Client: The target is EF-hand calcium-binding domain-containing protein 11-like isoform X1 from Branchiostoma, possibly just one domain of it: MSASCFPFEQTIVAPPRGVTEQERRMIAAAFHEYDAGQKGYLNREDVKVATVSLFGYKPSKFEVDQVFKNATEVNGEHVLELDPFIKVMSSKMVAQDKDEEIRQVFLAFDTHCRGFLTLDDLLRACSQVAPHIPRHRMEAAFREVDSDGDSRVSYRDFEYMMKYSLDDRM

The starting design is an 81-residue minibinder: DAIEGLEIAVRLLQDALEDEDGSTKTFRVLAFILRMELRFFEREVEDEDDDEDEEEREERLELYEEAFEALYKYRKKIEEQ

Here is the predicted structure of the unmutated complex.
């Protein structure tokens, strides 16, 4: 397998599970740790530090802007209370679990490292693990992933389909 | 038929996960197929008549729950490796 086959952009996939109780407690603990003065909310700088604490990386301006998209306002400052904070951070934690999985699934189909999938790639992989699945089901699956209909599914197209959780479509 | 497609996908993934010799590639391909069959299943349910038999509804809900349980076991298996 060659790492050069993959685009470096990461996406979020919403799996069927939510966070565990321990994960939820970790998120709540981070909120309380950075809520100086126990005001019941975090400002923008607090959220940056909490993100480093929970995920080990410094969030981009875009990421923080998205976190505060629907935030309430106190004294002219956008702030995030506990419940919205848990909701946002839970989503990020679940999505982080999926980034490597999306890449590995794409690699399972793109054995020639061309950076895109064809219907033949899906059929080949399926014939190896589940030969009795009807071809028309795999054709339907390919059509679902091939959103622009050009008969080639790039990693970005695949990632987009995997990123759009069933929840967003429901 | 989306119900049959999902039943097959669930069975295949469950059987593969119970086989201690199963490969990670096999799990990933089957899990992808299951996710796609779930998408088809959910779309078909949204389009169905509200007059459906309650017993049929319960059967579909049970299948839906089995699919998610299989995906949960899949994820735990992948995380162990």
């Amino acid at each position: 397998m060659s790492a050069s086959c993959f685009p470096f952009e990461q996406t979020i996939v919403a799996p069927p599970r939510g966070v565990t109780e321990q994960e939820r407690r970790m998120i709540a603990a981070a909120f309380h740790e950075y809520d100086a003065g126990q005001k019941g909310y975090l400002n923008r700088e607090d959220v940056k530090v909490a993100t480093v604490s929970l995920f080990g990386y410094k969030p981009s301006k875009f990421e923080v802007d998205q976190v505060f998209k629907n935030a309430t306002e106190v004294n002219g400052e956008h702030v995030l209370e506990l419940d919205p904070f848990i909701k946002v951070m839970s989503s990020k934690m679940v999505a982080q679990d999926k980034d490597e999985e999306i890449r590995q699934v794409f690699l399972a189909f793109d054995t020639h490292c061309r950076g895109f999938l064809t219907l033949d790639d899906l059929l080949r992989a399926c014939s190896q693990v589940a030969p009795h699945i009807p071809r028309h089901r795999m054709e339907a699956a390919f059509r679902e992933v091939d959103s622009d209909g050009d008969s080639r599914v790039s990693y970005r197209d695949f990632e987009y389909m995997m990123k759009y959780s069933l929840d967003d479509r429901m | 038929d989306a119900i049959e497609g999902l039943e097959i996908a669930v069975r295949l993934l469950q059987d593969a996960l119970e086989d201690e010799d199963g490969s990670t590639k096999t799990f990933r391909v089957l899990a992808f197929i299951l996710r796609m069959e779930l998408r088809f299943f959910e779309r078909e349910v949204e389009d169905e008549d509200d007059d459906e038999d309650e017993e049929e509804r319960e059967e579909r809900l049970e299948l839906y729950e089995e699919a998610f349980e299989a995906l949960y076991k899949y994820r735990k298996k992948i995380e162990e490796q």

What is the site like?

Consultant: The binder's second helix lies along a hydrophobic patch that includes target V105, F109, V129 and M161, bordered by charged E101, R137 and E144. All structures and binding outcomes here are predictions, with no experiments behind them.

Client: What does F to M at position 32 do?

Consultant: It is predicted to diminish binding sharply. Binder F32, on helix 2, nestles among target V105, F109, V145, F158, M161 and M162. The mutant has no reliable pose, suggesting that a flexible chain cannot fill this pocket as the ring does.

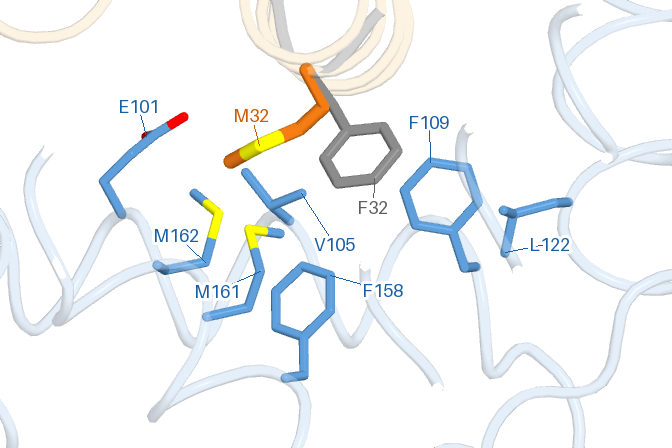
F to M at position 32, overlaid on the earlier pose, with the old side chain gray, the new one orange, and target residues including F109, F158 and M161 blue. Throughout, dashed lines are the polar contacts of just the one model drawn; only those that persist from model to model count as bonds in the text.

Client: And A to D at position 2?

Consultant: This ranks higher and becomes the current lead. Binder A2, on helix 1, only grazes target R137, whereas aspartate forms a salt bridge with it. That charge pairing probably explains the gain.

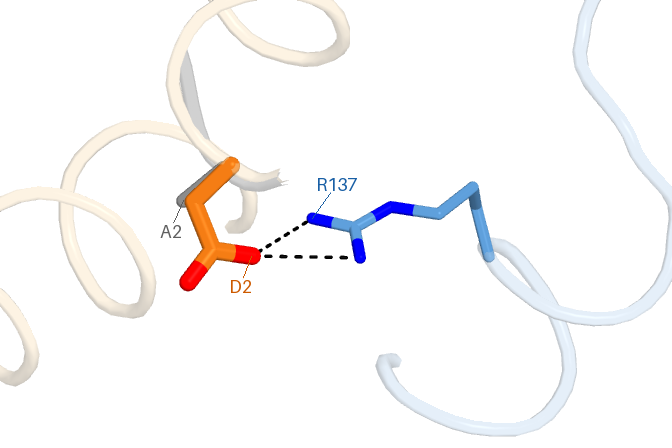
A to D at position 2 beside target R137, with the old binder overlaid on the new pose.

Client: What about E to Q at position 37?

Consultant: The mutant is predicted to bind far worse. Binder E37, on helix 2, also pairs with target R137. Glutamine is similar in size but neutral, and no dependable pose emerges, so the charge seems important.

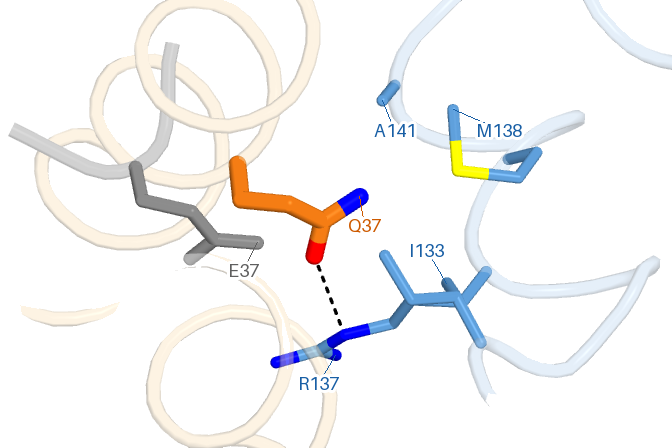
E to Q at position 37, near target I133, R137 and M138.

Client: Suppose we combine F to V at position 40 with R to M at position 57?

Consultant: Together they rank far lower. In the current lead, F40 on helix 2 covers target A140, A141 and E144, while R57 on helix 3 pairs with target D65 near the like-charged K61. The mutant cannot be placed confidently; lost packing, lost charge or both could be responsible.

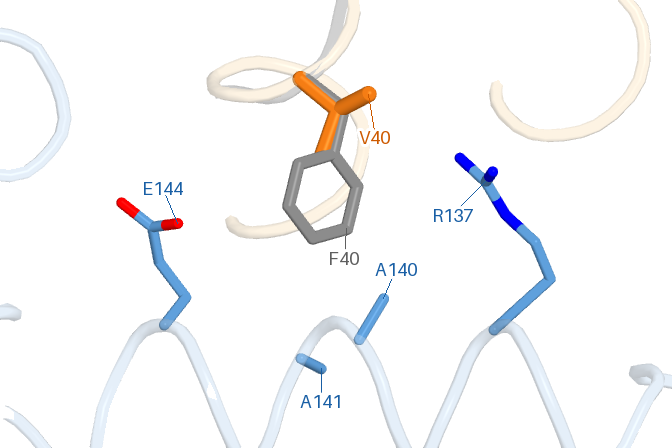
F to V at position 40, overlaid on the earlier pose near target A140, A141 and E144.

Client: How does V to W at position 29 fare?

Consultant: It underperforms badly in silico. Binder V29, on helix 2, fits against target F109, A125 and V129. Tryptophan yields no convincing pose, plausibly because its double ring is too bulky for that space.

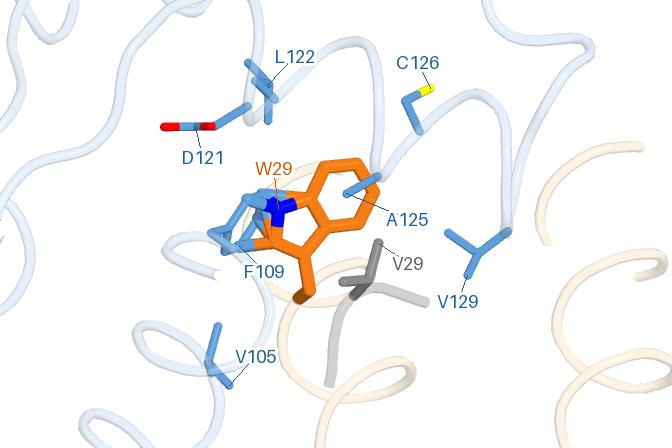
V to W at position 29, among target F109, A125 and V129.

Client: What about G to Y at position 5 with Y to R at position 64?

Consultant: The pair is predicted to boost binding, and both join D2 in the current lead. On helix 1, G5 has no stable contact, but Y5 rests against target P134 and R137. On helix 3, Y64 touches target F62 and E63, while R64 finds no steady partner. The pose shifts, bringing binder I8 onto target I133 and moving binder L12 from there to target A130. Added helix 1 packing may help, but neither replacement can be credited alone.

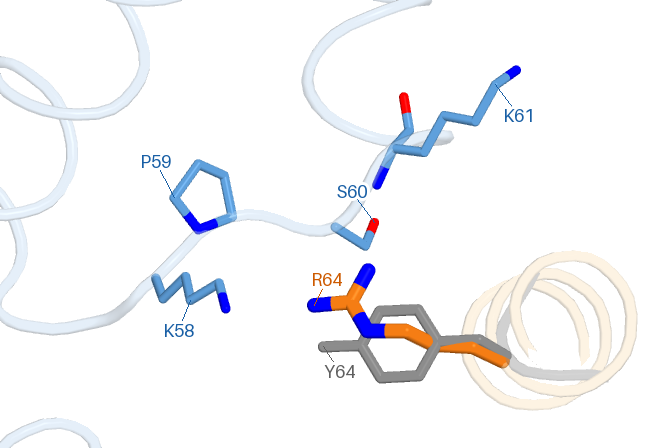
Y to R at position 64 near target K58, P59, S60 and K61, with the old binder overlaid on the new pose.

Client: And V to Q at position 29?

Consultant: It outperforms the current lead in silico and is carried forward. Glutamine gives up valine's contact with target V129, keeps F109 and A125, and hydrogen-bonds to the backbone of A108. Slimmer than tryptophan, it probably fits while finding a partner for its polar tip. Elsewhere, binder M36, E65 and R75 gain contacts with target L166, R169 and M170, respectively.

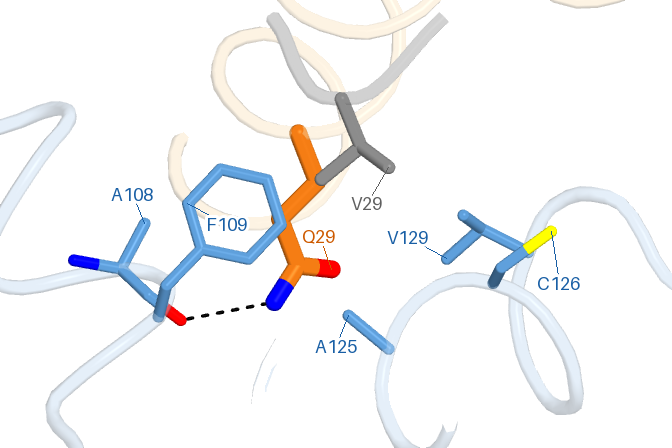
V to Q at position 29, beside target A108, F109 and A125.

Client: What happens with M to V at position 36?

Consultant: That replacement is predicted to be very harmful. Binder M36, on helix 2, reaches target A141, M161 and L166; valine touches M138 and A141. Its short, branched side chain apparently cannot span the patch. The salt bridge from binder R35 to target E101 also disappears.

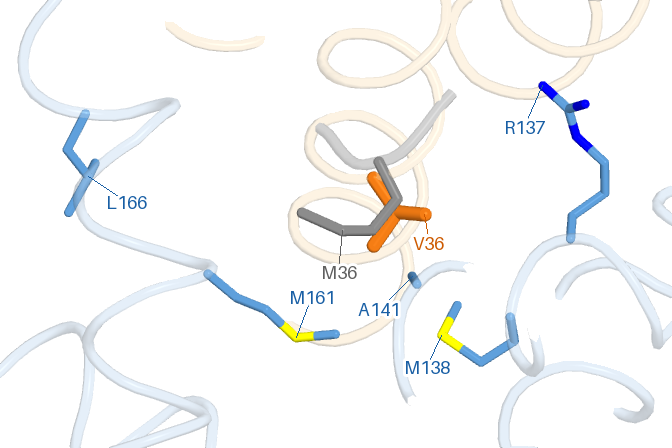
M to V at position 36, with target M138, A141, M161 and L166.

Client: And A to F at position 9?

Consultant: This mutant ranks far lower. Binder A9, on helix 1, has no persistent target contact, and phenylalanine leaves no trustworthy pose. Crowding is possible, but the contacts do not explain the result.

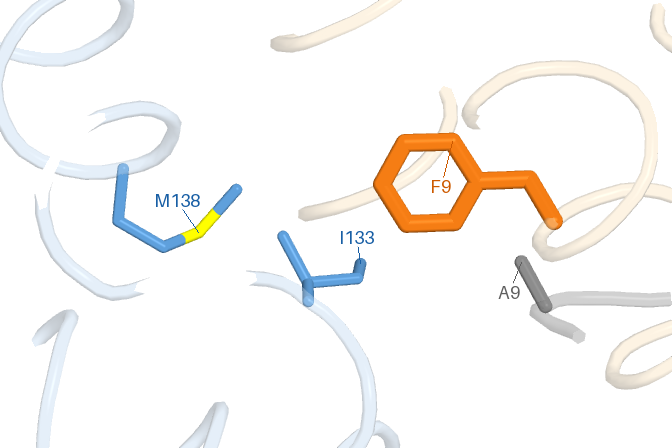
A to F at position 9, near target I133 and M138.

Client: What does R to A at position 39 do?

Consultant: It is predicted to diminish binding. Binder R39, on helix 2, forms a salt bridge with target E144 and a hydrogen bond to the backbone of S165. Alanine's side chain can make neither, which likely explains the drop. In a shifted pose, it meets target F6 and F8 instead.

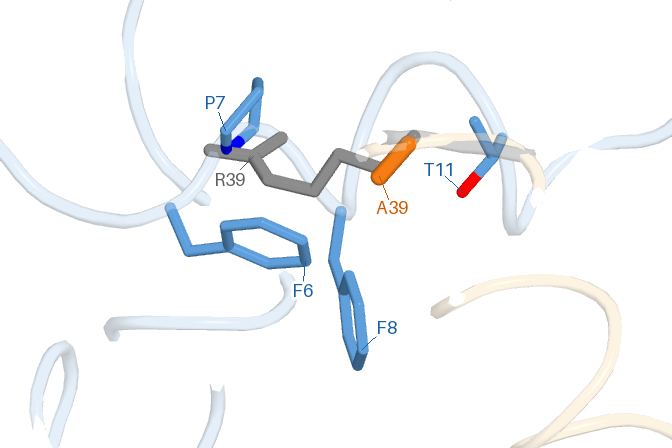
R to A at position 39 near target F6 and F8, with the old binder overlaid on the new pose.

Client: How about M to V at position 36 with R to E at position 75?

Consultant: The combination underperforms heavily in silico. The pose moves, and valine again misses target M161 and L166. Binder R75, on helix 3, hydrogen-bonds to the backbone of target R169 and M170; glutamate cannot donate those bonds and merely brushes target A14. Since V36 ranks far lower by itself, the effect of E75 is unclear.

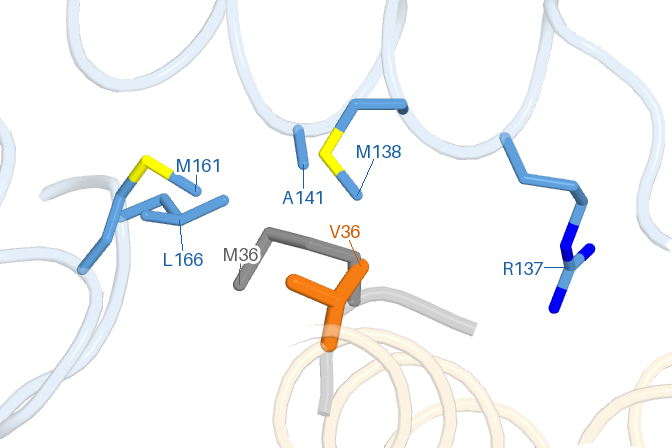
M to V at position 36, amid target R137, M138, A141, M161 and L166.

Client: And K to Q at position 73?

Consultant: It is predicted to be harmless, ranking about the same, so the current lead keeps K73. Neither side chain at this helix 3 position steadily engages the target.

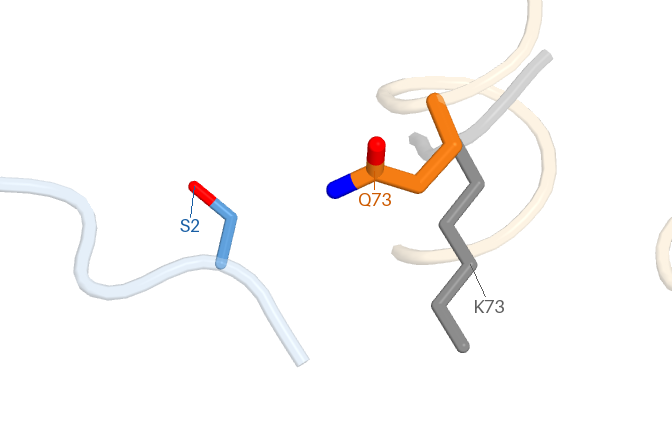
K to Q at position 73, shown with target S2.

Client: What about I to L at position 33 with M to V at position 36?

Consultant: This mutant is predicted to bind much worse. On helix 2, leucine retains isoleucine's contact with target M138, while valine holds only A141. The pose shifts, and binder R39 loses its hydrogen bond to target S165. Leucine does not rescue V36, though its own effect is unresolved.

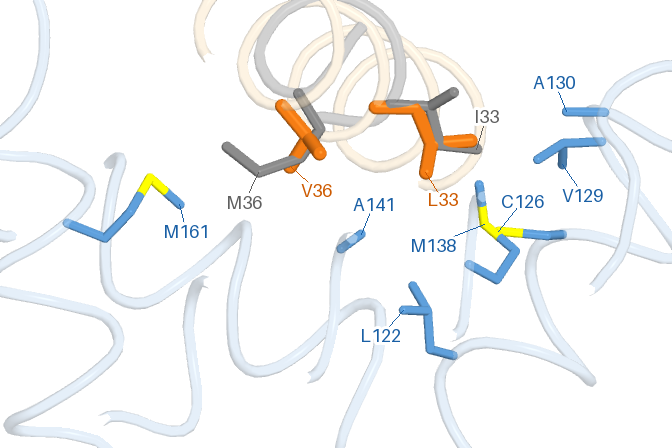
I to L at position 33 and M to V at position 36, near target M138, A141 and M161.

Client: And L to I at position 12 with E to Q at position 37?

Consultant: They rank far lower. Either side chain at binder position 12 touches target A130. Binder Q37 still meets target R137, but a hydrogen bond and packing replace the salt bridge. That fits the earlier sign that this charge matters, although I12 may contribute.

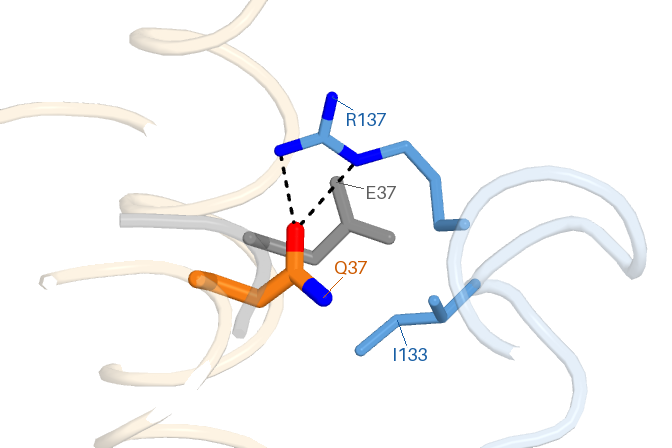
E to Q at position 37, beside target I133 and R137.

Client: What comes of R to Y at position 28 with Y to Q at position 74?

Consultant: The pair is predicted to be strongly harmful. Binder R28, on helix 2, lies against target Q104 and V105, and binder Y74, on helix 3, hydrogen-bonds to target E101. The mutant has no credible pose. A rigid ring may fit poorly at 28, or glutamine may fall short at 74; the effects cannot be separated.

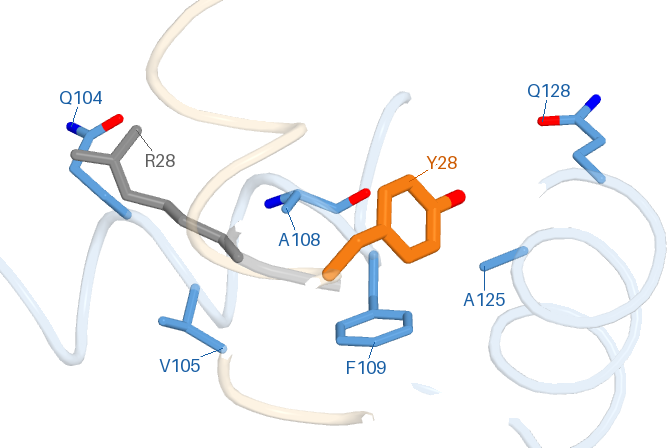
R to Y at position 28, overlaid on the earlier pose near target Q104, V105 and A108.

Client: Which design is best overall?

Consultant: The one carrying A to D at position 2, G to Y at position 5, V to Q at position 29 and Y to R at position 64. It ranks far higher than the start, with a confidently predicted interface: DDIEYLEIAVRLLQDALEDEDGSTKTFRQLAFILRMELRFFEREVEDEDDDEDEEEREERLELREEAFEALYKYRKKIEEQ

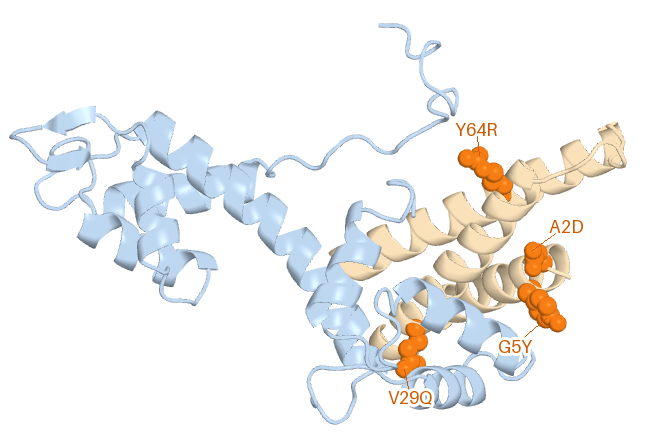
The final complex, with the target pale blue, the binder pale orange and side chains that differ from the start as orange spheres.

Client: So what does this target want from a binder?

Consultant: The predictions favor a hydrophobic face on binder helix 2, with aromatic F32 in the pocket around target F109 and long M36 reaching target M161 and L166. Binder F40 extends that face, and slender Q29 adds a hydrogen bond to the target backbone. Around it, they favor complementary charges: acidic D2 and E37 facing target R137, and basic R39 facing target E144. Binder Y5, R28, Y74 and R75 add contacts, though, like F40, their individual importance is uncertain.

The predictions argue against losing the ring at binder position 32, shortening 36 to valine, removing the charge at 37 or 39, and placing bulky aromatics at 9 or 29.